# Substitutions in an antibody Fv modelled against a bacterial DUF86 domain-containing protein

## The starting design

The starting design was an antibody Fv that sat against a largely helical surface of a bacterial DUF86 domain-containing protein. All structures and outcomes described here were computed, and none was measured.

Target sequence: MSNEELESFEALTGRFARLSDIIIQKVLRYFDVLDLEDTGTVRDRINRAEKKGVIETAEDFIQIRLLRNEIAHEYKSDTIYAIFESVLELTPILLKSIEKIISYSTRYTDPI

Starting Fv sequence: VH: QVQLKESGPGLVAPSQSLSITCTVSGFSVNKYFLSWIRQPPGKGLEWLGVITIVDRIDYNSAFLSRLSISKDNSKSQVFLKMNSLQTDDTAIYYCVRSDGSDGQVWGAGTTVTVSS VL: DVLMTQTPLSLPVSLGDQASISCRSSQSLLDSDGNNLLEWYLQKPGQSPQLLIYKASNRASGVPDRFSGSGSGTDFTLKINRVEAEDLGLYYCFQSLEKSKTFGGGTKLEIK

Predicted starting complex, target first:
């Protein structure tokens, strides 16, 4: 892996990990709190997010969460490319959820 | 429907190798963590290892030198191989799917007896 | 490896009693996010084990609220508020913090 490729890998995986944490652990939880539904597990939170239309499929977000955990582990050369490929595959799904989050959040705004 | 089924040799002689296959349905082996756990007769559970969605493998340190885990997504299978069997390797062997949270699915297990 | 010590080894109860099972780890199970990576499992007679509690205190989906987990660091407790016949079996604690994961020795919950 070239230095340029390694820098791109670290930048992309770092941004993926931070964004997935913000969405799953903060934003989706906050929507559940506002909807008076903050009960159960993280899997229940993801399932509710699918029903709300904030994410397209719960299974994709379960995979995003599993990949986030893998990024936290020590990188070895034999797993670096698999992590990078998975991040590239799942990033569009993660980014698409941002549009849906913004749209869903408008239900909480209270015009005066 | 998500299912996992272990298939092994039943009876194996000491010093031989064990090969167990976990055949899955209802999901891709590349999209979940797959773990191996065993239970010797009258004893507790032992965690053996896990293969992750990026093919990273962790092993129980007591088994590291004689254990290998692999998978074949095209066959929907995960494999456990254990070398240098002894009688205390007699156990029920389970494969387990995990989503890193509470979403676990266990196989029914397969009994392996190591005896001369 | 992390040593997991359960007490008692056998816990005879009457139906309707409260039961309490202790698990102690040889080192802290807190991860860098402040989560205790401690799970509780039940193995009913003739069945595969099932997850009851994850991250020390969260009930898995479908687990009755008479089950509760508590503790932090090295000392953990599983409580069953009103024991029912279906609760009888073998209980295990499990640590998932280290690469080499370990179960406790087990506790048999049985009728007096």
């Amino acid at each position: 892996m070239s230095n340029e490729e390694l820098e791109s890998f670290e930048a992309l995986t770092g941004r993926f990990a931070r964004l997935s944490d913000i969405i799953i652990q903060k934003v989706l939880r906050y929507f559940d709190v506002l909807d008076l539904e903050d009960t159960g597990t993280v899997r229940d939170r993801i399932n509710r997010a699918e029903k709300k239309g904030v994410i397209e499929t719960a299974e994709d977000f379960i995979q995003i969460r599993l990949l986030r955990n893998e990024i936290a582990h020590e990188y070895k050369s034999d797993t670096i490319y698999a992590i990078f490929e998975s991040v590239l595959e799942l990033t569009p799904i993660l980014l698409k959820s941002i549009e849906k989050i913004i749209s869903y959040s408008t239900r909480y705004t209270d015009p005066i | 429907q998500v299912q996992l089924k272990e298939s092994g040799p039943g009876l194996v002689a000491p010093s031989q190798s064990l090969s167990i296959t976990c055949t899955v349905s209802g999901f891709s082996v590349n999209k979940y963590f797959l773990s191996w756990i065993r239970q010797p007769p009258g004893k507790g559970l032992e965690w053996l290892g896990v293969i992750t969605i990026v093919d990273r493998i962790d092993y129980n340190s007591a088994f590291l030198s004689r254990l290998s885990i692999s998978k074949d997504n095209s066959k929907s299978q995960v494999f456990l191989k254990m070398n240098s069997l002894q009688t205390d390797d007699t156990a029920i062997y389970y494969c387990v799917r995990s989503d890193g949270s509470d979403g676990q699915v266990w196989g029914a297990g397969t009994t392996v007896t190591v005896s001369s | 490896d992390v040593l997991m010590t359960q007490t008692p080894l056998s816990l005879p109860v009457s139906l309707g009693d409260q039961a309490s099972i202790s698990c102690r780890s040889s080192q802290s199970l807190l991860d860098s996010d402040g989560n205790n990576l401690l799970e509780w499992y039940l193995q009913k007679p003739g069945q595969s084990p099932q997850l009851l509690i994850y991250k020390a205190s969260n009930r898995a989906s479908g687990v009755p609220d008479r089950f509760s987990g508590s503790g932090s660091g090295t000392d953990f407790t599983l409580k069953i508020n009103r024991v029912e016949a279906e609760d009888l079996g073998l209980y295990y604690c499990f640590q998932s913090l280290e690469k080499s994961k370990t179960f406790g020795g087990g506790t048999k919950l049985e009728i007096k």

Residues are numbered sequentially along each chain, without an antibody numbering scheme.

The heavy chain supplied most of the interface. In CDR-H1, Lys31 lay against target Gln63, and Phe33 against target Leu66 and Glu70. In CDR-H2, Ile53 and Val54 together covered target Leu66, Leu67, Glu70, Ala82 and Ile83. Heavy-chain Thr52 and Arg56 engaged target Glu70 through a hydrogen bond and a salt bridge, respectively, and Arg56 also hydrogen-bonded to target His73.

In CDR-H3, Asp99 formed a salt bridge with target Arg43, which also lay near the positive charge of heavy-chain Arg97. Heavy-chain Asp102 and light-chain Tyr54 rested on target Thr41, and light-chain Lys55 sat near the similarly charged target Arg65.

Each mutant was built on and compared with the best design available at that point, termed the parent.

## Heavy-chain Phe33 to Tyr

Heavy-chain Phe33 to Tyr was predicted to strengthen binding greatly. The ring still lay against target Leu66 and Glu70, and the residue now also hydrogen-bonded to Glu70. Tyrosine adds a hydroxyl that can donate to a carboxylate, so the gain plausibly came from adding a polar bond without sacrificing packing. Light-chain Lys99 also came near the positive charge of target Lys76. This mutant became the parent.

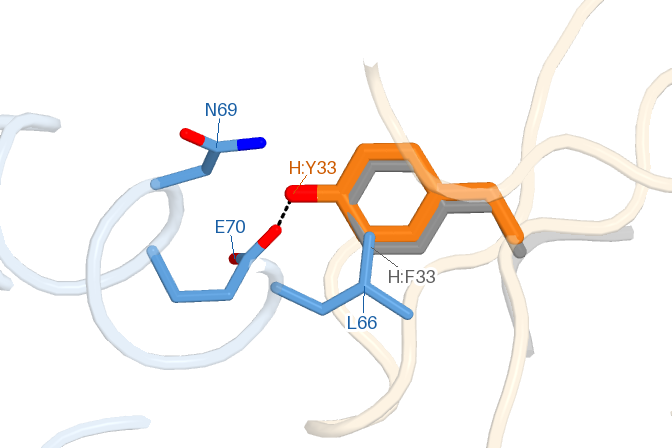
Heavy-chain Phe33 to Tyr beside target Leu66, Asn69 and Glu70, with the old side chain in gray, the new one in orange and target residues in blue. Dashes in these pictures mark polar contacts in a single prediction; the text counts only contacts that most of the models share.

## Heavy-chain Gly100 to Leu

For the mutant carrying heavy-chain Gly100 to Leu, modelled association was favored over that of the parent. Glycine had only grazed target Leu66 and Asn69, whereas leucine packed against both and against target Arg65. Nearby, heavy-chain Asp99 gained a backbone hydrogen bond to target Arg65 and contact with Leu66, and heavy-chain Asp102 bonded to the backbone of target Val42. The nonpolar side chain probably filled vacant space and helped seat CDR-H3. The substitution was carried forward.

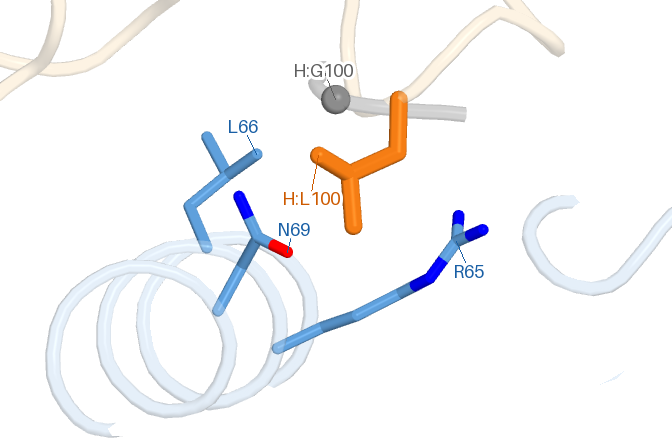
Heavy-chain Gly100 to Leu with target Arg65, Leu66 and Asn69.

## Heavy-chain Ser101 to Pro and light-chain Ala60 to Ile

The mutant combining heavy-chain Ser101 to Pro with light-chain Ala60 to Ile was computed to associate more readily than the parent. Neither new residue made a persistent target contact, and the marginal contact of Ala60 with target Thr41 disappeared. However, heavy-chain Leu100 now packed against target Val42, Arg43 and Ile62, while heavy-chain Tyr32 lost its contacts with target Glu59 and Ile62.

Proline restricts the backbone and may have repositioned the adjacent leucine, but the two substitutions were never separated, so neither could be credited alone. Both entered the new parent.

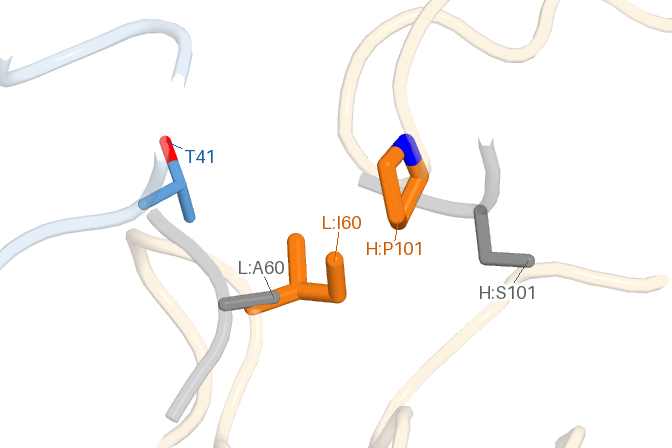
Light-chain Ala60 to Ile and heavy-chain Ser101 to Pro, shown with target Thr41.

## Heavy-chain Asp102 to Asn

Heavy-chain Asp102 to Asn was expected to lower affinity sharply. In the parent, aspartate hydrogen-bonded to target Thr41 and formed a salt bridge with target Arg43, despite lying near the negative charge of target Asp44. Asparagine still packed against Thr41 and Arg43 and gained a hydrogen bond to Asp44, but lost both original bonds. Heavy-chain Arg97, clear of target Arg43 in the parent, approached it again.

Because the two side chains are nearly the same size, the result suggested that the carboxylate's bonds outweighed any repulsion from Asp44. The parent was retained.

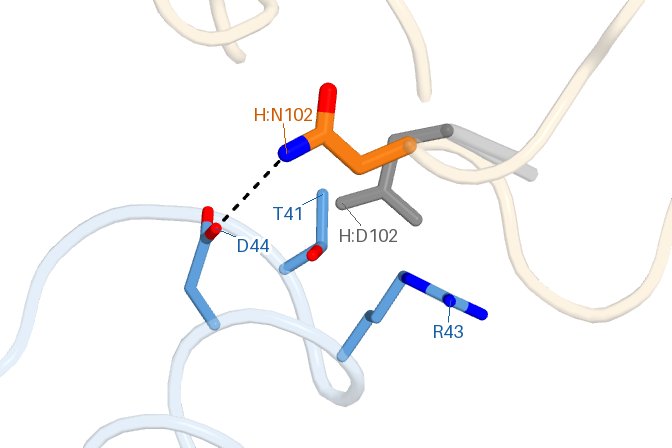
Heavy-chain Asp102 to Asn with target Thr41, Arg43 and Asp44.

## Light-chain Ser61 to Thr

Light-chain Ser61 to Thr was evaluated for its effect on binding, and the prediction was neutral. Neither residue touched the target consistently, so the extra methyl group in CDR-L2 had little to act on. Heavy-chain Leu100 lost contact with target Val42, and heavy-chain Asp102 no longer lay close to target Asp44. The substitution was not adopted.

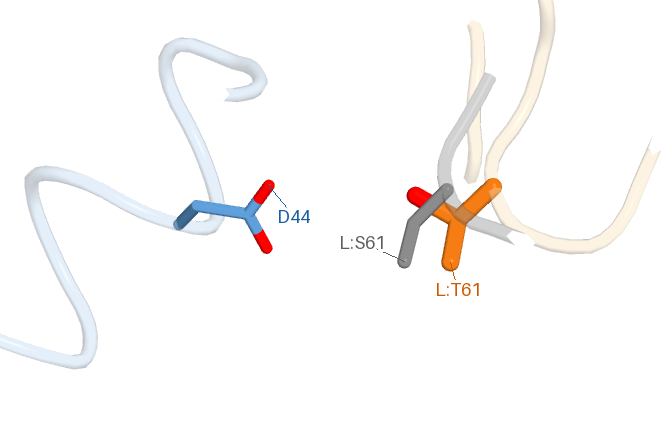
Light-chain Ser61 to Thr, shown with target Asp44.

## Heavy-chain Lys31 to Leu and Asp102 to Trp

For predicted binding, heavy-chain Lys31 to Leu together with Asp102 to Trp was very harmful. Leucine still lay against target Gln63, but the backbone hydrogen bond to that residue was lost. Tryptophan packed against target Val42 and gave up the bonds to Thr41 and Arg43, while heavy-chain Leu100 withdrew from target Arg43 and Ile62.

A bulky, uncharged ring probably suited this polar site poorly, consistent with the asparagine mutant, although the share due to Leu31 was unresolved. Both substitutions were discarded.

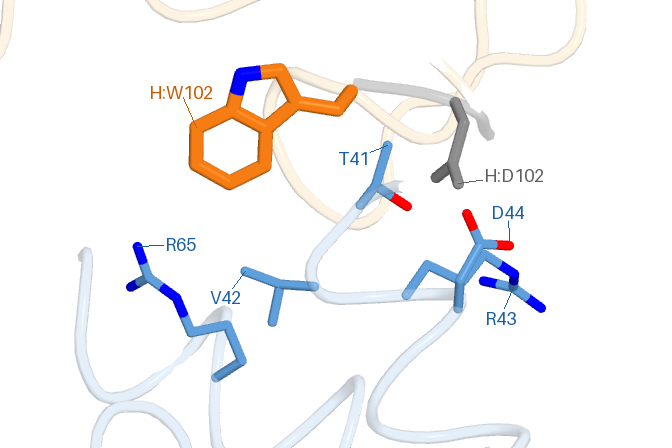
Heavy-chain Asp102 to Trp with target Thr41, Val42, Arg43, Asp44 and Arg65.

## Heavy-chain Leu100 to Arg

Heavy-chain Leu100 to Arg was predicted to weaken binding substantially. Packing against target Val42, Arg43 and Ile62 gave way to a backbone hydrogen bond with target Arg65, and heavy-chain Arg97 again approached target Arg43. The substitution removed a nonpolar contact and introduced positive charge in a region flanked by target arginines, and both effects probably contributed. Leucine was kept.

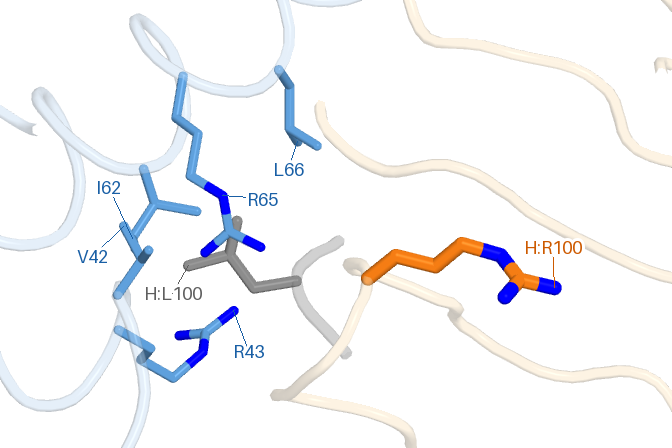
Heavy-chain Leu100 to Arg among target Val42, Arg43, Ile62, Arg65 and Leu66.

## Light-chain Lys99 to Thr

With light-chain Lys99 to Thr, modelled association was on par with that of the parent. The CDR-L3 lysine had lain near target Lys76, whereas threonine made no lasting contact. Heavy-chain Leu100 also lost contact with target Val42. Separating the like charges brought no evident gain, perhaps because flexible lysines repel only weakly in water. The parent was unchanged.

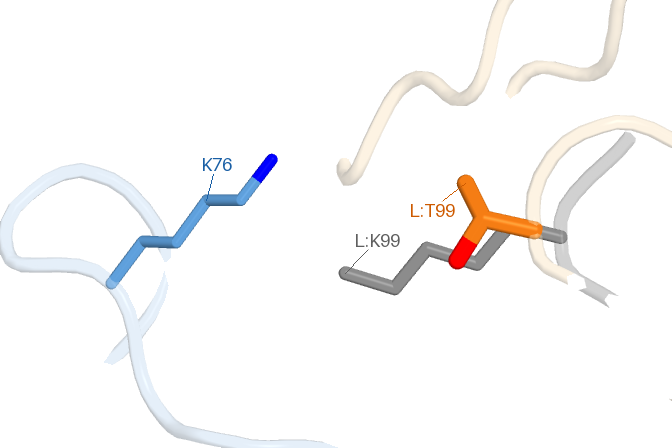
Light-chain Lys99 to Thr, shown with target Lys76.

## Light-chain Tyr54 to Phe

The light-chain Tyr54 to Phe mutant was computed to associate about as readily as the parent. At this framework position, either ring rested on target Thr41. The tyrosine had made no hydrogen bond to the target, which probably explained why its hydroxyl was dispensable. The substitution was not carried forward.

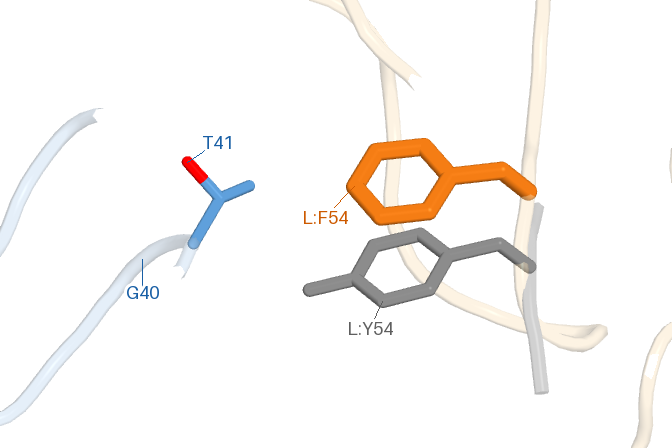
Light-chain Tyr54 to Phe beside target Gly40 and Thr41.

## Heavy-chain Arg56 to Tyr and Asp102 to Glu

Heavy-chain Arg56 to Tyr combined with Asp102 to Glu was expected to lower affinity markedly. Tyrosine lost the salt bridge to target Glu70 and the hydrogen bond and packing with His73, and only brushed target Glu74. Glutamate kept a hydrogen bond to target Thr41 and contact with Arg43 but formed no salt bridge, possibly because its extra methylene misplaced the carboxylate. With salt bridges lost at both sites, the penalty could not be assigned to either substitution. Neither was kept.

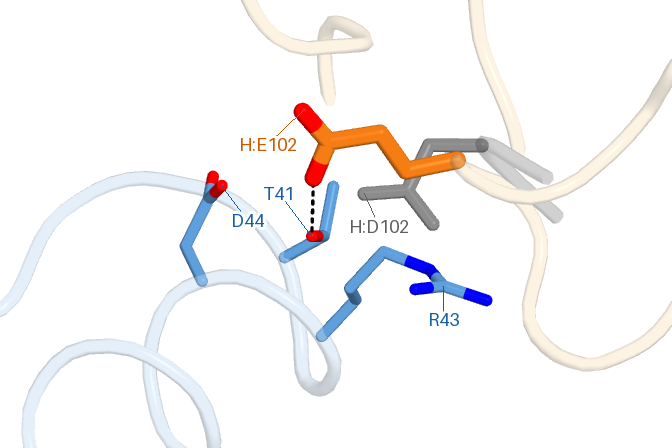
Heavy-chain Asp102 to Glu with target Thr41, Arg43 and Asp44.

## Light-chain Lys99 to Phe

For light-chain Lys99 to Phe, the computed effect on binding was neutral. The charge near target Lys76 was removed, but the aromatic ring found no stable partner on the target. Together with the threonine mutant, this suggested that the position contributed little, whether charged, polar or nonpolar. Lysine remained in the parent.

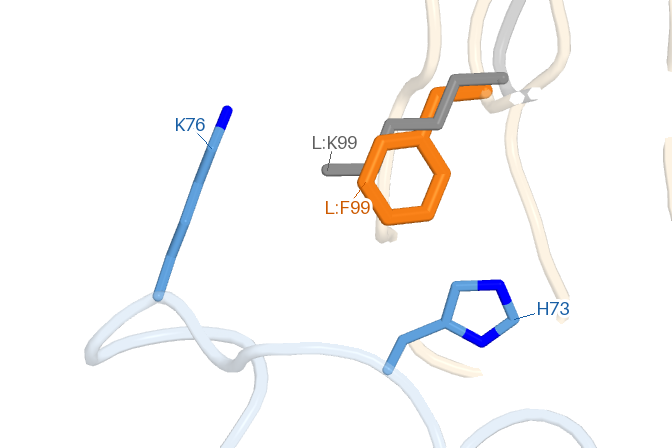
Light-chain Lys99 to Phe, shown with target His73 and Lys76.

## Heavy-chain Lys31 to Arg

For predicted binding, heavy-chain Lys31 to Arg was inconsequential. Arginine preserved both the packing and the backbone hydrogen bond with target Gln63, as befits an exchange between long, basic side chains. Heavy-chain Ile53 lost contact with target Glu70, and light-chain Tyr54 with target Thr41, at no apparent cost. The parent was retained.

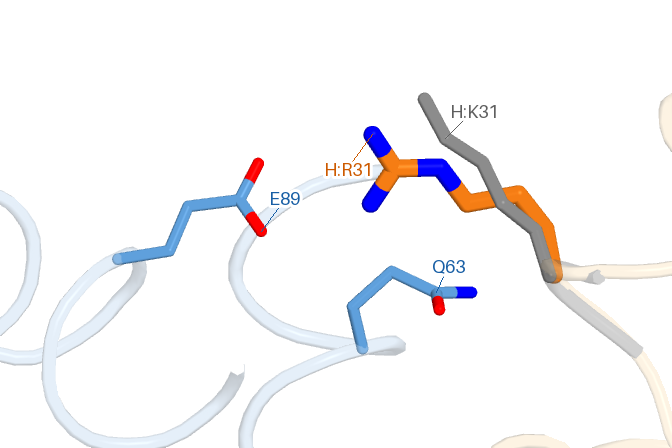
Heavy-chain Lys31 to Arg with target Gln63 and Glu89.

## Heavy-chain Asp102 to Ser

Heavy-chain Asp102 to Ser was predicted to weaken binding severely. Serine maintained a hydrogen bond and packing with target Thr41 but no longer engaged Arg43. Heavy-chain Arg97 moved near target Arg43, and heavy-chain Leu100 lost contact with target Ile62.

The Thr41 bond alone therefore appeared insufficient. Every replacement of Asp102 had lost the Arg43 salt bridge, making that the most likely common cause of the poorer predictions. Aspartate was kept.

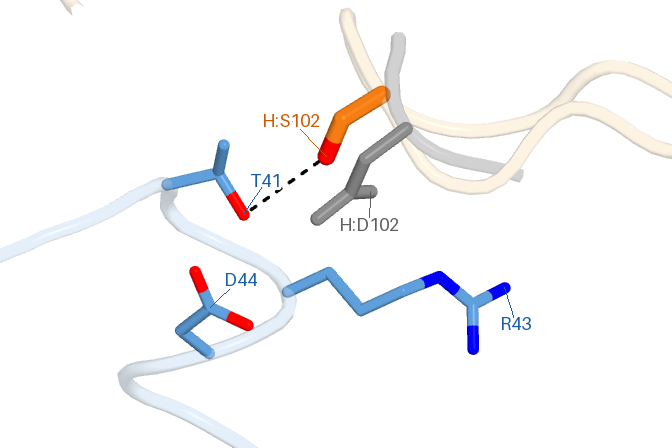
Heavy-chain Asp102 to Ser with target Thr41, Arg43 and Asp44.

## Heavy-chain Asp99 to Phe and Leu100 to Gln

For the mutant carrying heavy-chain Asp99 to Phe and Leu100 to Gln, modelled association was strongly disfavored relative to the parent. Phenylalanine retained contact with target Leu66 but lost Ile62 and the salt bridge to Arg43. Glutamine only skimmed target Arg65 and Leu66, abandoning the leucine's packing against Val42, Arg43 and Ile62.

Heavy-chain Asp102 also lost its salt bridge, leaving target Arg43 without either acidic partner. The combined loss of charge pairing and packing probably explained the outcome, although the individual effects were not isolated. The pair was discarded.

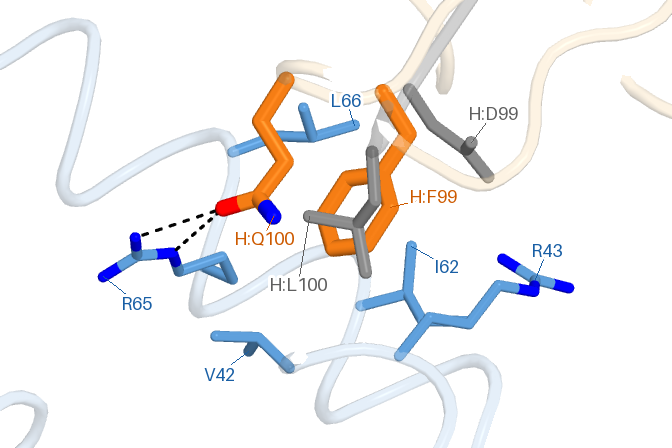
Heavy-chain Leu100 to Gln and Asp99 to Phe among target Val42, Arg43, Ile62, Arg65 and Leu66.

## Heavy-chain Tyr33 to Arg and Ile53 to Leu

The mutant combining heavy-chain Tyr33 to Arg with Ile53 to Leu was computed to associate less readily than the parent. Despite its complementary charge, arginine made only glancing contact with target Glu70, and the tyrosine's hydrogen bond and its packing against target Leu66 were lost. Leucine still lay against target Leu66 and Glu70 but no longer reached Leu67. Poorer coverage of this helix was a plausible cause, to which either substitution could have contributed. Neither was adopted.

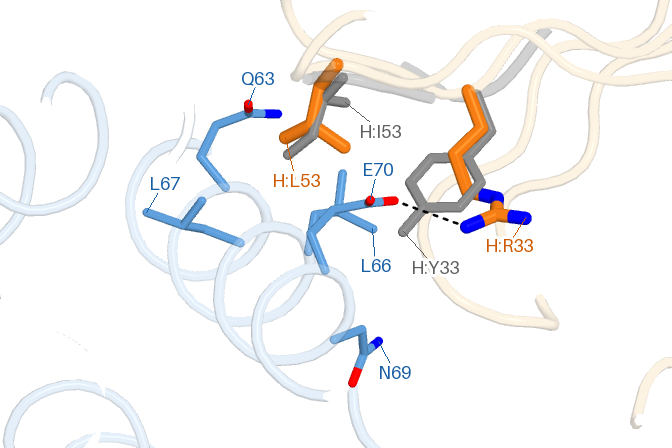
Heavy-chain Ile53 to Leu and Tyr33 to Arg with target Gln63, Leu66, Leu67, Asn69 and Glu70.

## Light-chain Tyr54 to Leu

Light-chain Tyr54 to Leu was expected to leave affinity essentially intact. Leucine made only slight contact with target Thr41, where the ring had packed. As phenylalanine had also been tolerated, neither the hydroxyl nor the ring appeared necessary. The parent was unchanged.

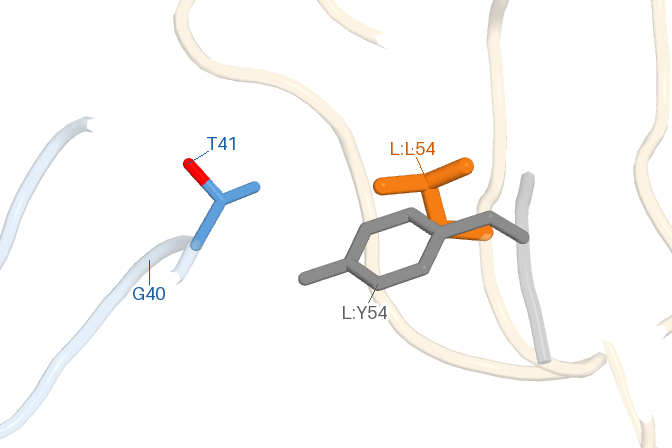
Light-chain Tyr54 to Leu beside target Gly40 and Thr41.

## The resulting design

The best design overall carried heavy-chain Phe33 to Tyr, Gly100 to Leu and Ser101 to Pro, together with light-chain Ala60 to Ile. It was predicted to bind far better than the starting Fv, and its interface was modelled with confidence.

Final Fv sequence: VH: QVQLKESGPGLVAPSQSLSITCTVSGFSVNKYYLSWIRQPPGKGLEWLGVITIVDRIDYNSAFLSRLSISKDNSKSQVFLKMNSLQTDDTAIYYCVRSDLPDGQVWGAGTTVTVSS VL: DVLMTQTPLSLPVSLGDQASISCRSSQSLLDSDGNNLLEWYLQKPGQSPQLLIYKASNRISGVPDRFSGSGSGTDFTLKINRVEAEDLGLYYCFQSLEKSKTFGGGTKLEIK

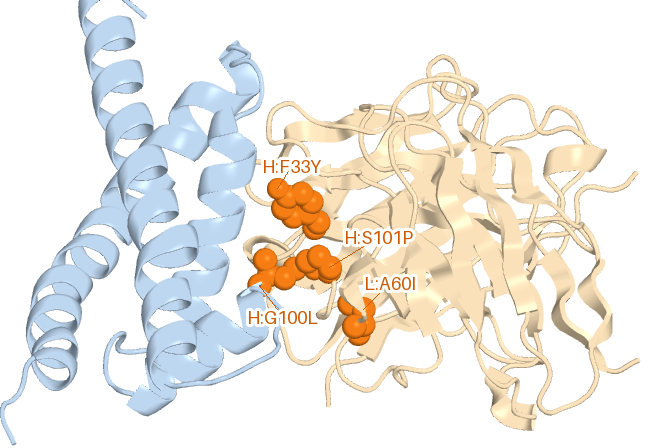
The whole final complex, with the target in pale blue, the Fv in pale orange and side chains that differ from the starting design as orange spheres.

## What the predictions favor against this target

The predictions favored a heavy-chain interface organized around two charged target residues, Arg43 and Glu70. At Arg43, they favored aspartate at heavy-chain position 102, alongside Asp99, which formed a second salt bridge but was replaced only in a double mutant. Heavy-chain position 100 was best served by nonpolar leucine against target Val42, Arg43 and Ile62. Heavy-chain Pro101 and light-chain Ile60 were favorable as a pair, apparently indirectly.

At target Glu70, the predictions favored tyrosine at heavy-chain position 33, combining a hydrogen bond with packing on target Leu66. Heavy-chain Thr52 and Arg56 supplied further polar bonds, and Ile53 and Val54 covered the adjoining nonpolar surface, although none of these four was varied alone.

The changes to avoid were those that removed an acidic partner of target Arg43, placed positive charge at heavy-chain position 100 or reduced packing on the target helices. Even glutamate did not reproduce the Asp102 salt bridge in the double mutant that contained it. Heavy-chain position 31 accepted either lysine or arginine, and the substitutions tried at light-chain positions 54, 61 and 99 made little predicted difference.